The target is a PcfJ-like protein from Photobacterium.

Target sequence: MIKDGSLTIPTTTLGYDFDIVINGWEQGFDGYRVYTNGDIEPLEGNLGLSLELLSEFTEGTEWLAQIPVDYIALSSNYSEYQYLILWLAANSSAASQILQQRGILLALICDRYKVDKYQALKVAEMGQRLILSHFNLESSKAALRFLDKLKFSKTMGSAMYMIRIYLNPTDKLYLRFKHYDHVNDFCFFVDRNMPELTGSKLGIALSENKRRPDWPCMGYIFDTLMLGYEINIDNPNKRVSELSSYQALVELHNHWVQERIRLKESRPEDAHIPYDIPFDDCYDHGIYAVCTYGELLQESAEQEHCIMSYHRKIRAKTYSVFTKPYPKRVTIGISINKHSARPYAIDQIRGYKNCTASEETLKKIYQWFDKEVKKYRPL

Starting binder: MEEIRRRVIELAREGRTIKEIVEQIARELGVNEVITLVAVVDVLRELIEESPERELYRRVLGL

In silico complex, binder last:
């Protein structure tokens, strides 16, 4: 119920011994319990009633309309603290300026003073750099710029924890991000596990990824570095750190996998050793088995794709490779699980540079698979 | 308040949203939705502290 900008919630209707009153924006945005005996108790912290929940209902939305719309939008990123942030902005021009410039600093204050809004107000009246030093944090202009770069996908508690680590005056870890435009949860993950990538061309390129942290990406970086060292690449860290994108990382990794295979399997006589093939060529369908490692290498080279990487699976009898040369050459990968009721599955059908096969070619391959392949038992 | 508590538990177990719970209970009691919201939130906070189903009630509150 709205009167003179104030919201009155007559909770006594439901048996409470008080009503809740929240003053309007121009009246200071204060909240009270008004008891049936006439006592008035100010609300000093979180109301227990989120503004987000009030906005679900027409009367709540009508009351919230008196708050400057830009302040609601700016504080909505900090929903856990939104009432306290808005209360500070309503009662302090300094807090209002902070909300407009870097609302995360108000969230930091509110996280510290959850139930003591008057202490939060005193701290919000400090200069922004003095607020940081009050919390024993780095208080430079660069520290403020670091706060402006933060993009959170986790809870505010997790964000506050990272701020305390990175703005620690002893280590000044935030300076490692000085050339970043954005610092998200993935940036922190990379910095904690591979700090040498922070500030590199690759590290910055990965920071612009809009997805959540990508653990396969991190494993891929580590695997690529280890592979580079294994095959005696000159300065693998430099080669990886200078990459311009995740795709460039994938390409380098695949190239170094090929180099490792060539170094280990460079003996010509080993290329002639036949694979154990579970079923033969099918001349009626124009489909032929890849029978040796040498043939696998040739297929990978001539088609410019990575089928050679399946060599170990073919030796382990969990994979088999075939070709269909006409009308356009394709490579067929078949996965094998001898413990399954359906032991064979088409894993891939790829043409030159991984192009898709024609519908007619796919139809013929699936006809061959259904008629000829499924009848064989794995070796 | 015990009736409100019982209905909150039932409706939360049905997978109803906070908005749906408040609208339904407000309709059942013949009480304003904002008044009902305060009571529902109080009940949910108590359930989060007391119940083994606390994750269900956190999800209703969006926590």
């Amino acid at each position: 119920m709205i009167k003179d900008g104030s919201l009155t919630i007559p909770t006594t209707t439901l048996g409470y011994d008080f009503d809740i009153v929240i003053n309007g924006w121009e009246q200071g945005f204060d909240g009270y319990r008004v008891y049936t005996n006439g006592d008035i108790e100010p609300l000093e912290g979180n109301l227990g009633l989120s503004l987000e929940l009030l906005s679900e209902f027409t009367e709540g939305t009508e009351w919230l309309a008196q708050i400057p719309v830009d302040y609601i939008a700016l504080s909505s990123n900090y929903s856990e603290y939104q009432y306290l942030i808005l209360w500070l902005a309503a009662n302090s021009s300094a807090a209002s300026q902070i909300l407009q410039q870097r609302g995360i600093l108000l969230a930091l204050i509110c996280d510290r003073y959850k139930v003591d809004k008057y202490q939060a107000l005193k701290v919000a009246e400090m200069g922004q750099r003095l607020i940081l030093s009050h919390f024993n944090l780095e208080s430079s202009k660069a520290a403020l710029r670091f706060l402006d770069k933060l993009k959170f996908s986790k809870t505010m508690g997790s964000a506050m924890y990272m701020i305390r680590i990175y703005l620690n005056p002893t280590d000044k870890l935030y300076l490692r991000f000085k050339h970043y435009d954005h610092v998200n949860d993935f940036c922190f993950f990379v910095d904690r596990n591979m700090p040498e990538l922070t500030g590199s061309k690759l590290g910055i390129a990965l920071s612009e990824n809009k997805r959540r942290p990508d653990w396969p990406c991190m494993g891929y970086i580590f695997d690529t570095l280890m592979l580079g060292y294994e095959i005696n690449i000159d300065n693998p860290n430099k080669r990886v750190s200078e990459l311009s994108s995740y795709q460039a990382l994938v390409e380098l990794h695949n190239h170094w996998v090929q180099e490792r295979i060539r170094l280990k399997e460079s003996r010509p006589e080993d290329a002639h050793i036949p694979y154990d093939i579970p079923f033969d060529d099918c001349y009626d369908h124009g489909i032929y088995a890849v029978c040796t490692y040498g043939e696998l290498l040739q297929e990978s080279a001539e088609q410019e794709h990575c089928i050679m990487s399946y060599h170990r699976k073919i030796r382990a009898k969990t994979y088999s490779v075939f070709t269909k040369p006409y009308p356009k050459r394709v490579t067929i990968g078949i996965s094998i699980n001898k413990h399954s009721a359906r032991p064979y599955a088409i894993d891939q059908i790829r043409g030159y540079k991984n192009c898709t096969a024609s519908e007619e070619t796919l139809k013929k391959i699936y006809q061959w698979f259904d008629k000829e392949v499924k009848k064989y038992r794995p070796l | 308040m015990e009736e409100i508590r019982r209905r909150v538990i039932e409706l939360a177990r049905e997978g109803r949203t906070i908005k749906e719970i408040v609208e339904q209970i407000a309709r059942e009691l013949g009480v304003n939705e904002v008044i009902t919201l305060v009571a529902v939130v109080d009940v949910l906070r108590e359930l989060i502290e007391e119940s083994p189903e606390r994750e269900l009630y956190r999800r209703v509150l969006g926590l």

Every structure and binding outcome here was computed rather than measured.

The first variant combined I4→H in the binder's first helix with E33→D in its third. I4 had rested against the target's L14, and E33 against the target's F57. For predicted binding, the pair was highly detrimental, and no reliable complex emerged. A more polar residue at 4 or a shorter one at 33 could have weakened the packing, but their effects could not be separated.

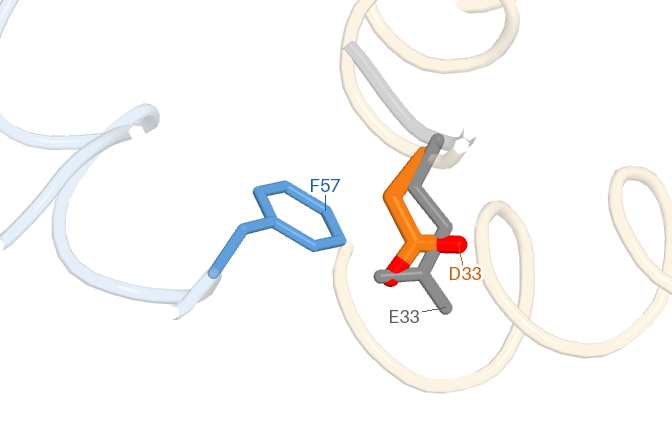
E33→D beside target F57, with the old side chain in gray, the new one in orange and target residues in blue. Each close-up shows one of several predicted models, with close polar atoms joined by dashes; a bond that most other predictions lack is treated as absent in the text.

Next came E23→R in helix 2 and R45→K in helix 3. E23 had only grazed target F57, while R45 hydrogen-bonded to the backbone of target G48. With these substitutions, the binder was predicted to rank above the starting design, and it became the running best. K45 kept the hydrogen bond, R23 brushed target E56 and F57, and binder K19 gained a salt bridge to E56. That bridge may have helped, though neither substituted residue made a substantial new contact.

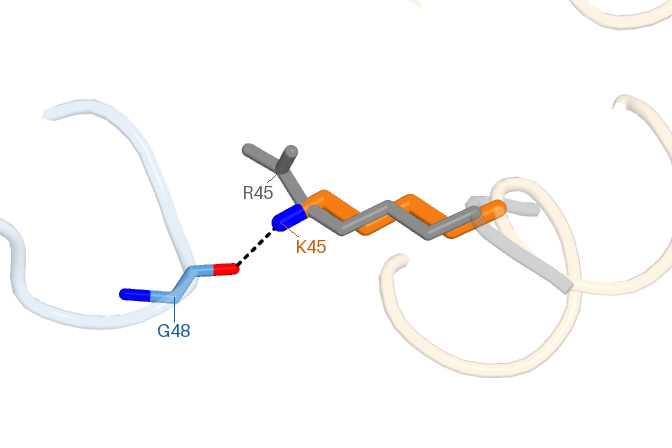
R45→K beside target G48.

A single change was then made to the running best: I4→Q, at the isoleucine lying against target L14. The predicted outcome was a steep decline, with no dependable binding pose. Glutamine's polar amide was probably a poor partner for leucine, which suggested that histidine at this position had been a liability too.

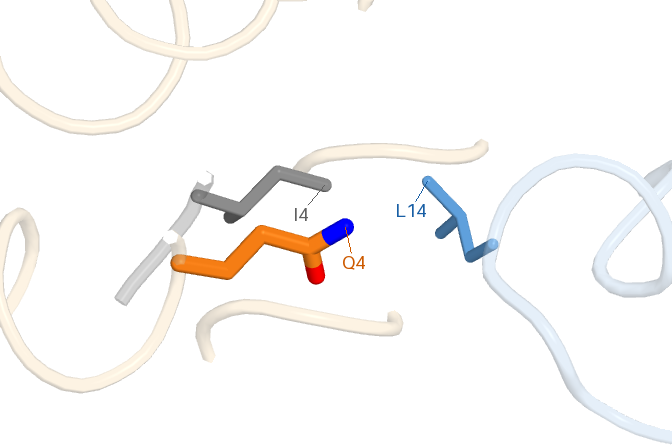
I4→Q beside target L14.

K19→F replaced a helix 2 lysine that paired with target E56 and leaned on target F57. With this substitution, recognition of the target was expected to deteriorate sharply. The binder could no longer be placed with confidence. Phenylalanine cannot form a salt bridge, and its rigid ring may have fitted badly where a flexible, charged chain had lain.

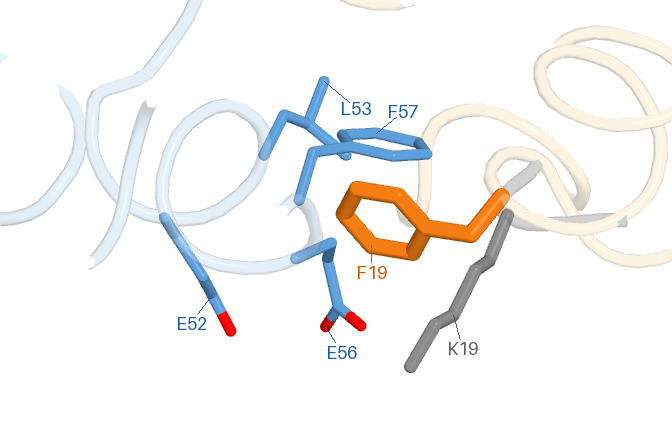
K19→F, with the variant overlaid on the earlier design's pose, near target E52, L53, E56 and F57.

In helix 3, V34→L lengthened a side chain that touched target I9 and L54. Predicted affinity increased, and the substitution joined R23 and K45 in the running best. Leucine kept both contacts and also reached target L7, F57 and E59. Its extra carbon apparently helped fill a largely hydrophobic space between the target's strand and its helical residues.

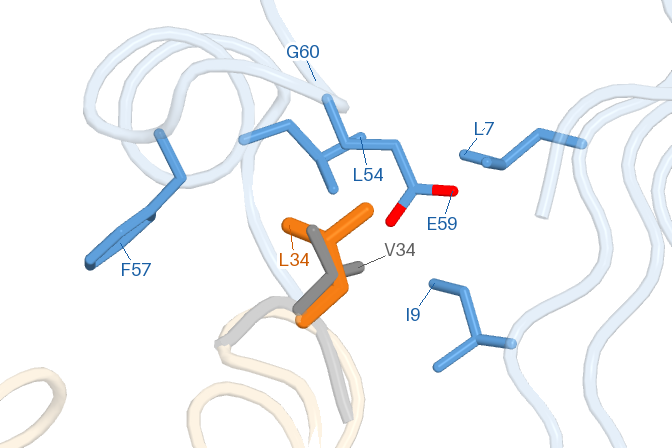
V34→L among target L7, I9, L54, F57, E59 and G60.

V22→M and V38→Y were tried together. V22, in helix 2, had contacted target F57, and V38, in helix 3, sat against target I9, T11 and I20. The computed call: much worse. M22 still met F57, while Y38 left I9 and spread across target T11, Y16, F18, I20, G48 and L49. Binder K19 and L34 lost hold of F57, and binder N32 lost its hydrogen bond to target E59. The added bulk may have shifted the binder, though either substitution could have been responsible.

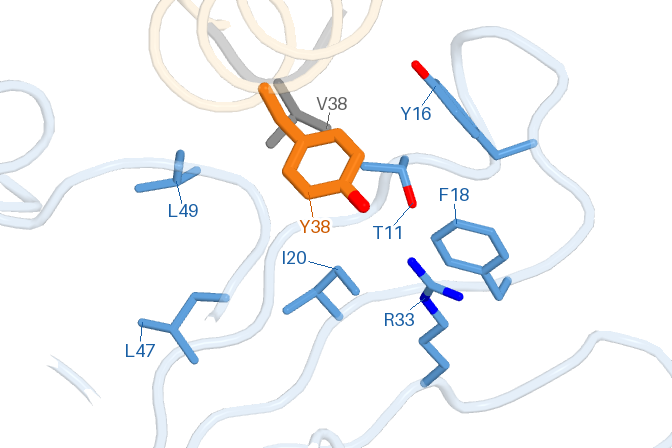
V38→Y among target T11, Y16, F18, I20, R33, L47 and L49.

Another variant made two changes in helix 3, I35→L and D42→H. I35 had nestled against target I9, P10 and L14, and D42 hydrogen-bonded to target Y16. As far as modelled binding went, the combination was very harmful. Yet both new residues kept the old contacts, with L35 adding target T11 and H42 also leaning on Y16. Elsewhere, some contacts formed, but binder V31, L34 and V38 parted from target L14, I9 and I20, respectively. Those hydrophobic losses plausibly outweighed the gains.

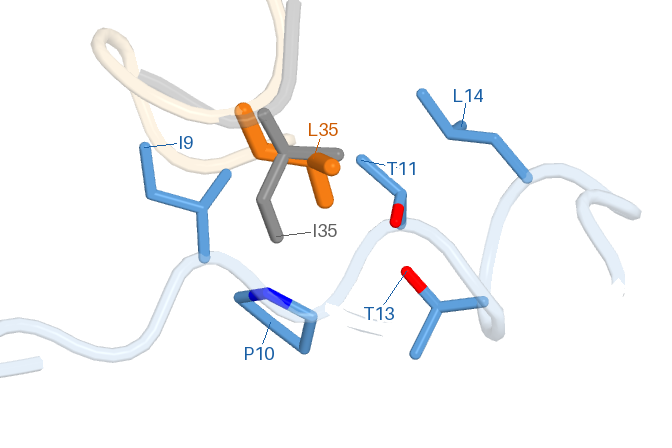
I35→L among target I9, P10, T11, T13 and L14.

R23→E restored the starting glutamate at a position that only skimmed target F57. In the prediction, this binder ranked alongside the running best, which kept R23. Glutamate made the same faint contact. Since reversing the charge mattered so little, the earlier gain more likely came from R45→K, although this comparison was made with L34 already present.

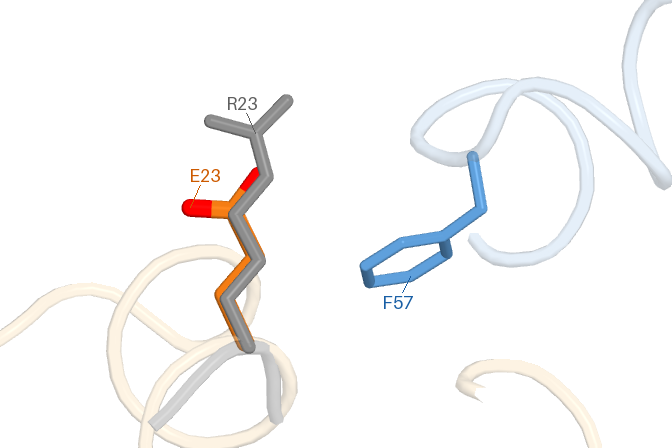
R23→E beside target F57.

In the loop before helix 3, N32→H replaced an asparagine that hydrogen-bonded to target E59. The result for predicted binding was essentially no change, and N32 stayed. Histidine preserved the bond and added packing against target M1 and E59, but that extra contact brought no evident benefit.

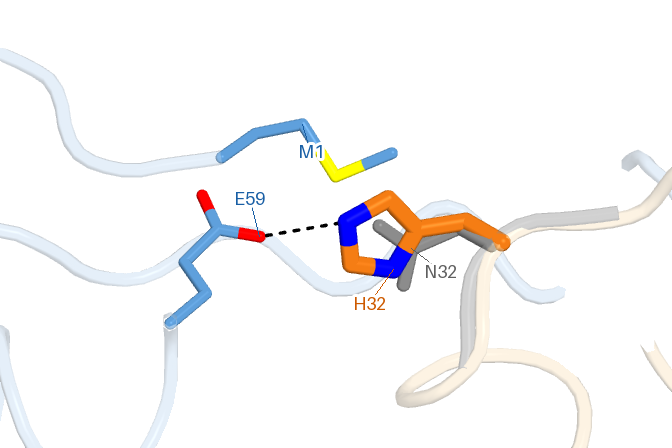
N32→H beside target M1 and E59.

E33→W and V38→F put two aromatic rings on helix 3. E33 had lain against target F57, and V38 against target I9, T11 and I20. Once both were in place, modelled recognition deteriorated severely, leaving no trustworthy pose. Crowding was a reasonable suspect, since both variants with a ring at 38 fared badly, but each had carried a second substitution.

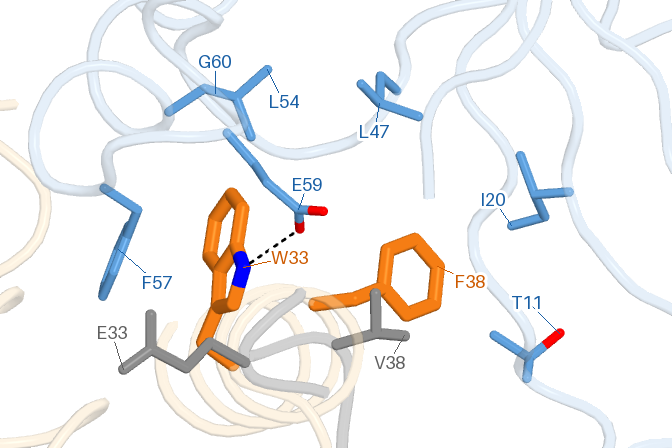
V38→F and E33→W among target T11, I20, L47, L54, F57, E59 and G60.

K45→T shortened the helix 3 residue that hydrogen-bonded to the backbone of target G48. Affinity was predicted to stay about where it was, and K45 was retained. Threonine made no lasting contact with the target, so the bond seemed dispensable, perhaps because water could satisfy the same groups.

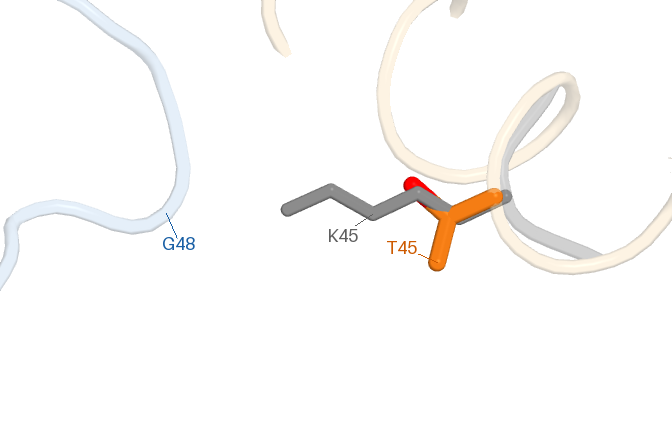
K45→T beside target G48.

K19→R was then paired with L37→M. In the running best, K19 touched target F57 but no longer bridged to target E56, while L37, in helix 3, lay among target L49, L53, L54 and F57. The predicted verdict: worse. Arginine traded the F57 contact for a salt bridge to E56, and methionine kept all four of leucine's neighbors. The cost may have come from lost packing at 19 or from ordering a more flexible chain at 37.

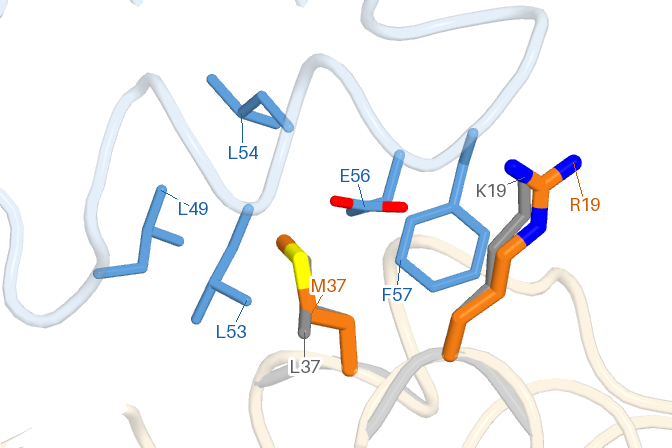
L37→M and K19→R, with the old binder overlaid on the new pose, near target L49, L53, L54, E56 and F57.

K45→L exchanged the lysine bonded to target G48 for a hydrophobic residue. For computed binding, it was neutral, and the running best stood. Like threonine, leucine found no stable partner on the target. If R45→K had helped earlier, removing arginine may have mattered more than adding lysine, though the contacts did not show why.

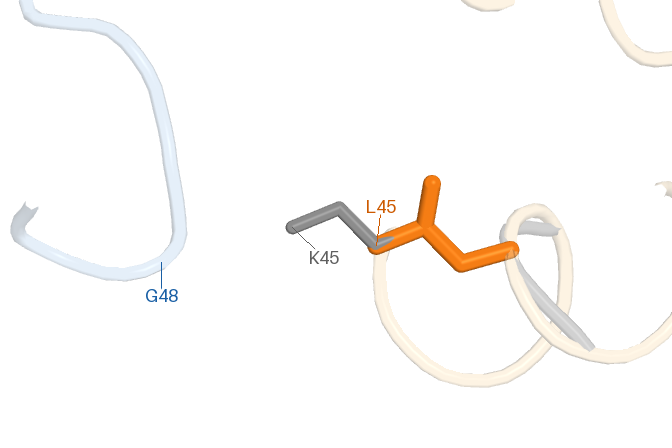
K45→L beside target G48.

L37→W placed the largest side chain where leucine had met target L49, L53, L54 and F57. With it, the binder was predicted to rank far below the running best. No convincing bound arrangement was found. Leucine probably filled this hydrophobic site already, leaving too little room for a double ring.

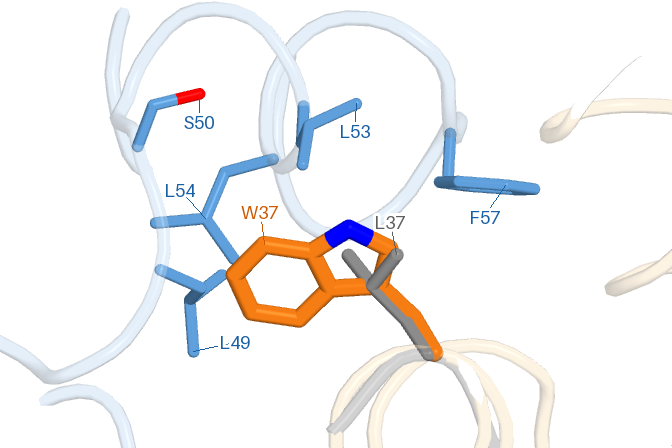
L37→W, with the variant overlaid on the earlier design's pose, near target L49, S50, L53, L54 and F57.

Two conservative changes were made together, V22→I and I35→L. V22 had touched target F57, and I35 target I9, P10 and L14. The modelled outcome was a decline. I22 added target L53, L35 added target T11, and binder R23 gained a hydrogen bond to the backbone of target E56. However, binder V31 lost L14, and binder L34 lost I9 and F57. The resemblance to the earlier L35 variant hinted that moving the side chain's branch point disturbed its neighbors.

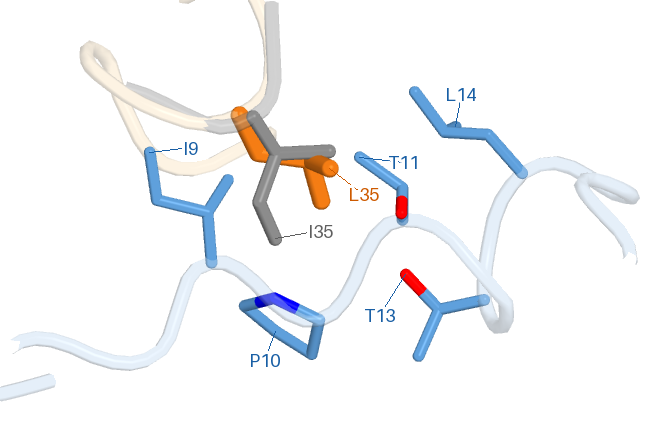
I35→L alongside target I9, P10, T11, T13 and L14.

N32→Y was also combined with I35→L, altering the loop residue bonded to target E59 and the isoleucine against target I9, P10 and L14. Recognition was expected to weaken. Y32 kept the bond, formed another to the backbone of target M1, and rested against M1, P10 and E59. L35 again added target T11, and binder L34 again lost I9. All three L35 variants shared that loss, making I35→L the likely cause, although it was never tested alone.

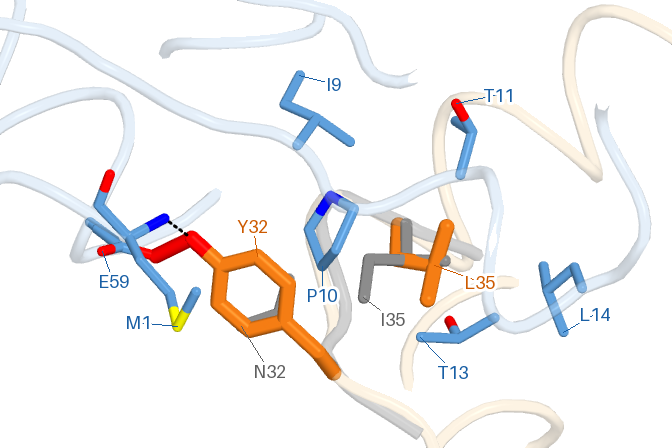
I35→L and N32→Y among target M1, I9, P10, T11, T13, L14 and E59.

The best design overall carried E23→R, R45→K and V34→L. It had a confidently modelled interface and was predicted to bind far better than the start.

Final binder: MEEIRRRVIELAREGRTIKEIVRQIARELGVNELITLVAVVDVLKELIEESPERELYRRVLGL

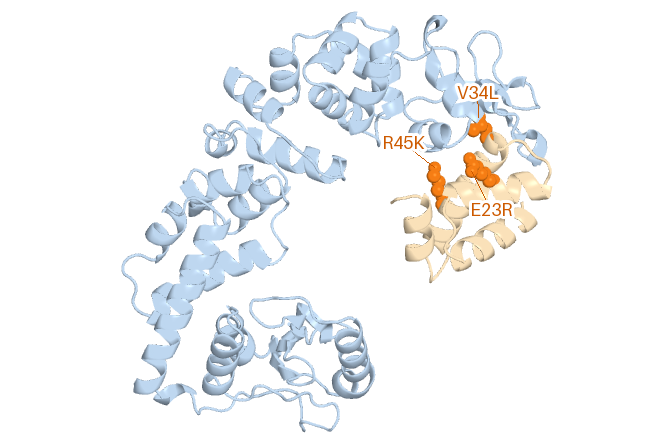
The final complex, with the target in pale blue, the binder in pale orange and side chains that differ from the start as orange spheres.

The predictions favored a binder that laid closely fitted aliphatic side chains against the target's hydrophobic surface around I9, L14, L49, L53, L54 and F57. Helix 3 carried most of that interface, and did best with leucine at 34 and 37, isoleucine at 35 and valine at 38. Outside it, the predictions favored isoleucine at binder position 4, against target L14, and lysine at 19 and valine at 22, against target F57. The preferences at 22, 35 and 38 were less certain because they came only from paired substitutions, as did the case for keeping binder E33 and D42.

Binder positions 23, 32 and 45 were more forgiving: 23 accepted either charge, 32 accepted histidine with its hydrogen bond intact, and 45 could give up its target contact. What the predictions discouraged was a polar residue at 4, an aromatic ring at 19, 37 and probably 38, and added contacts that came at the expense of the packing around L34.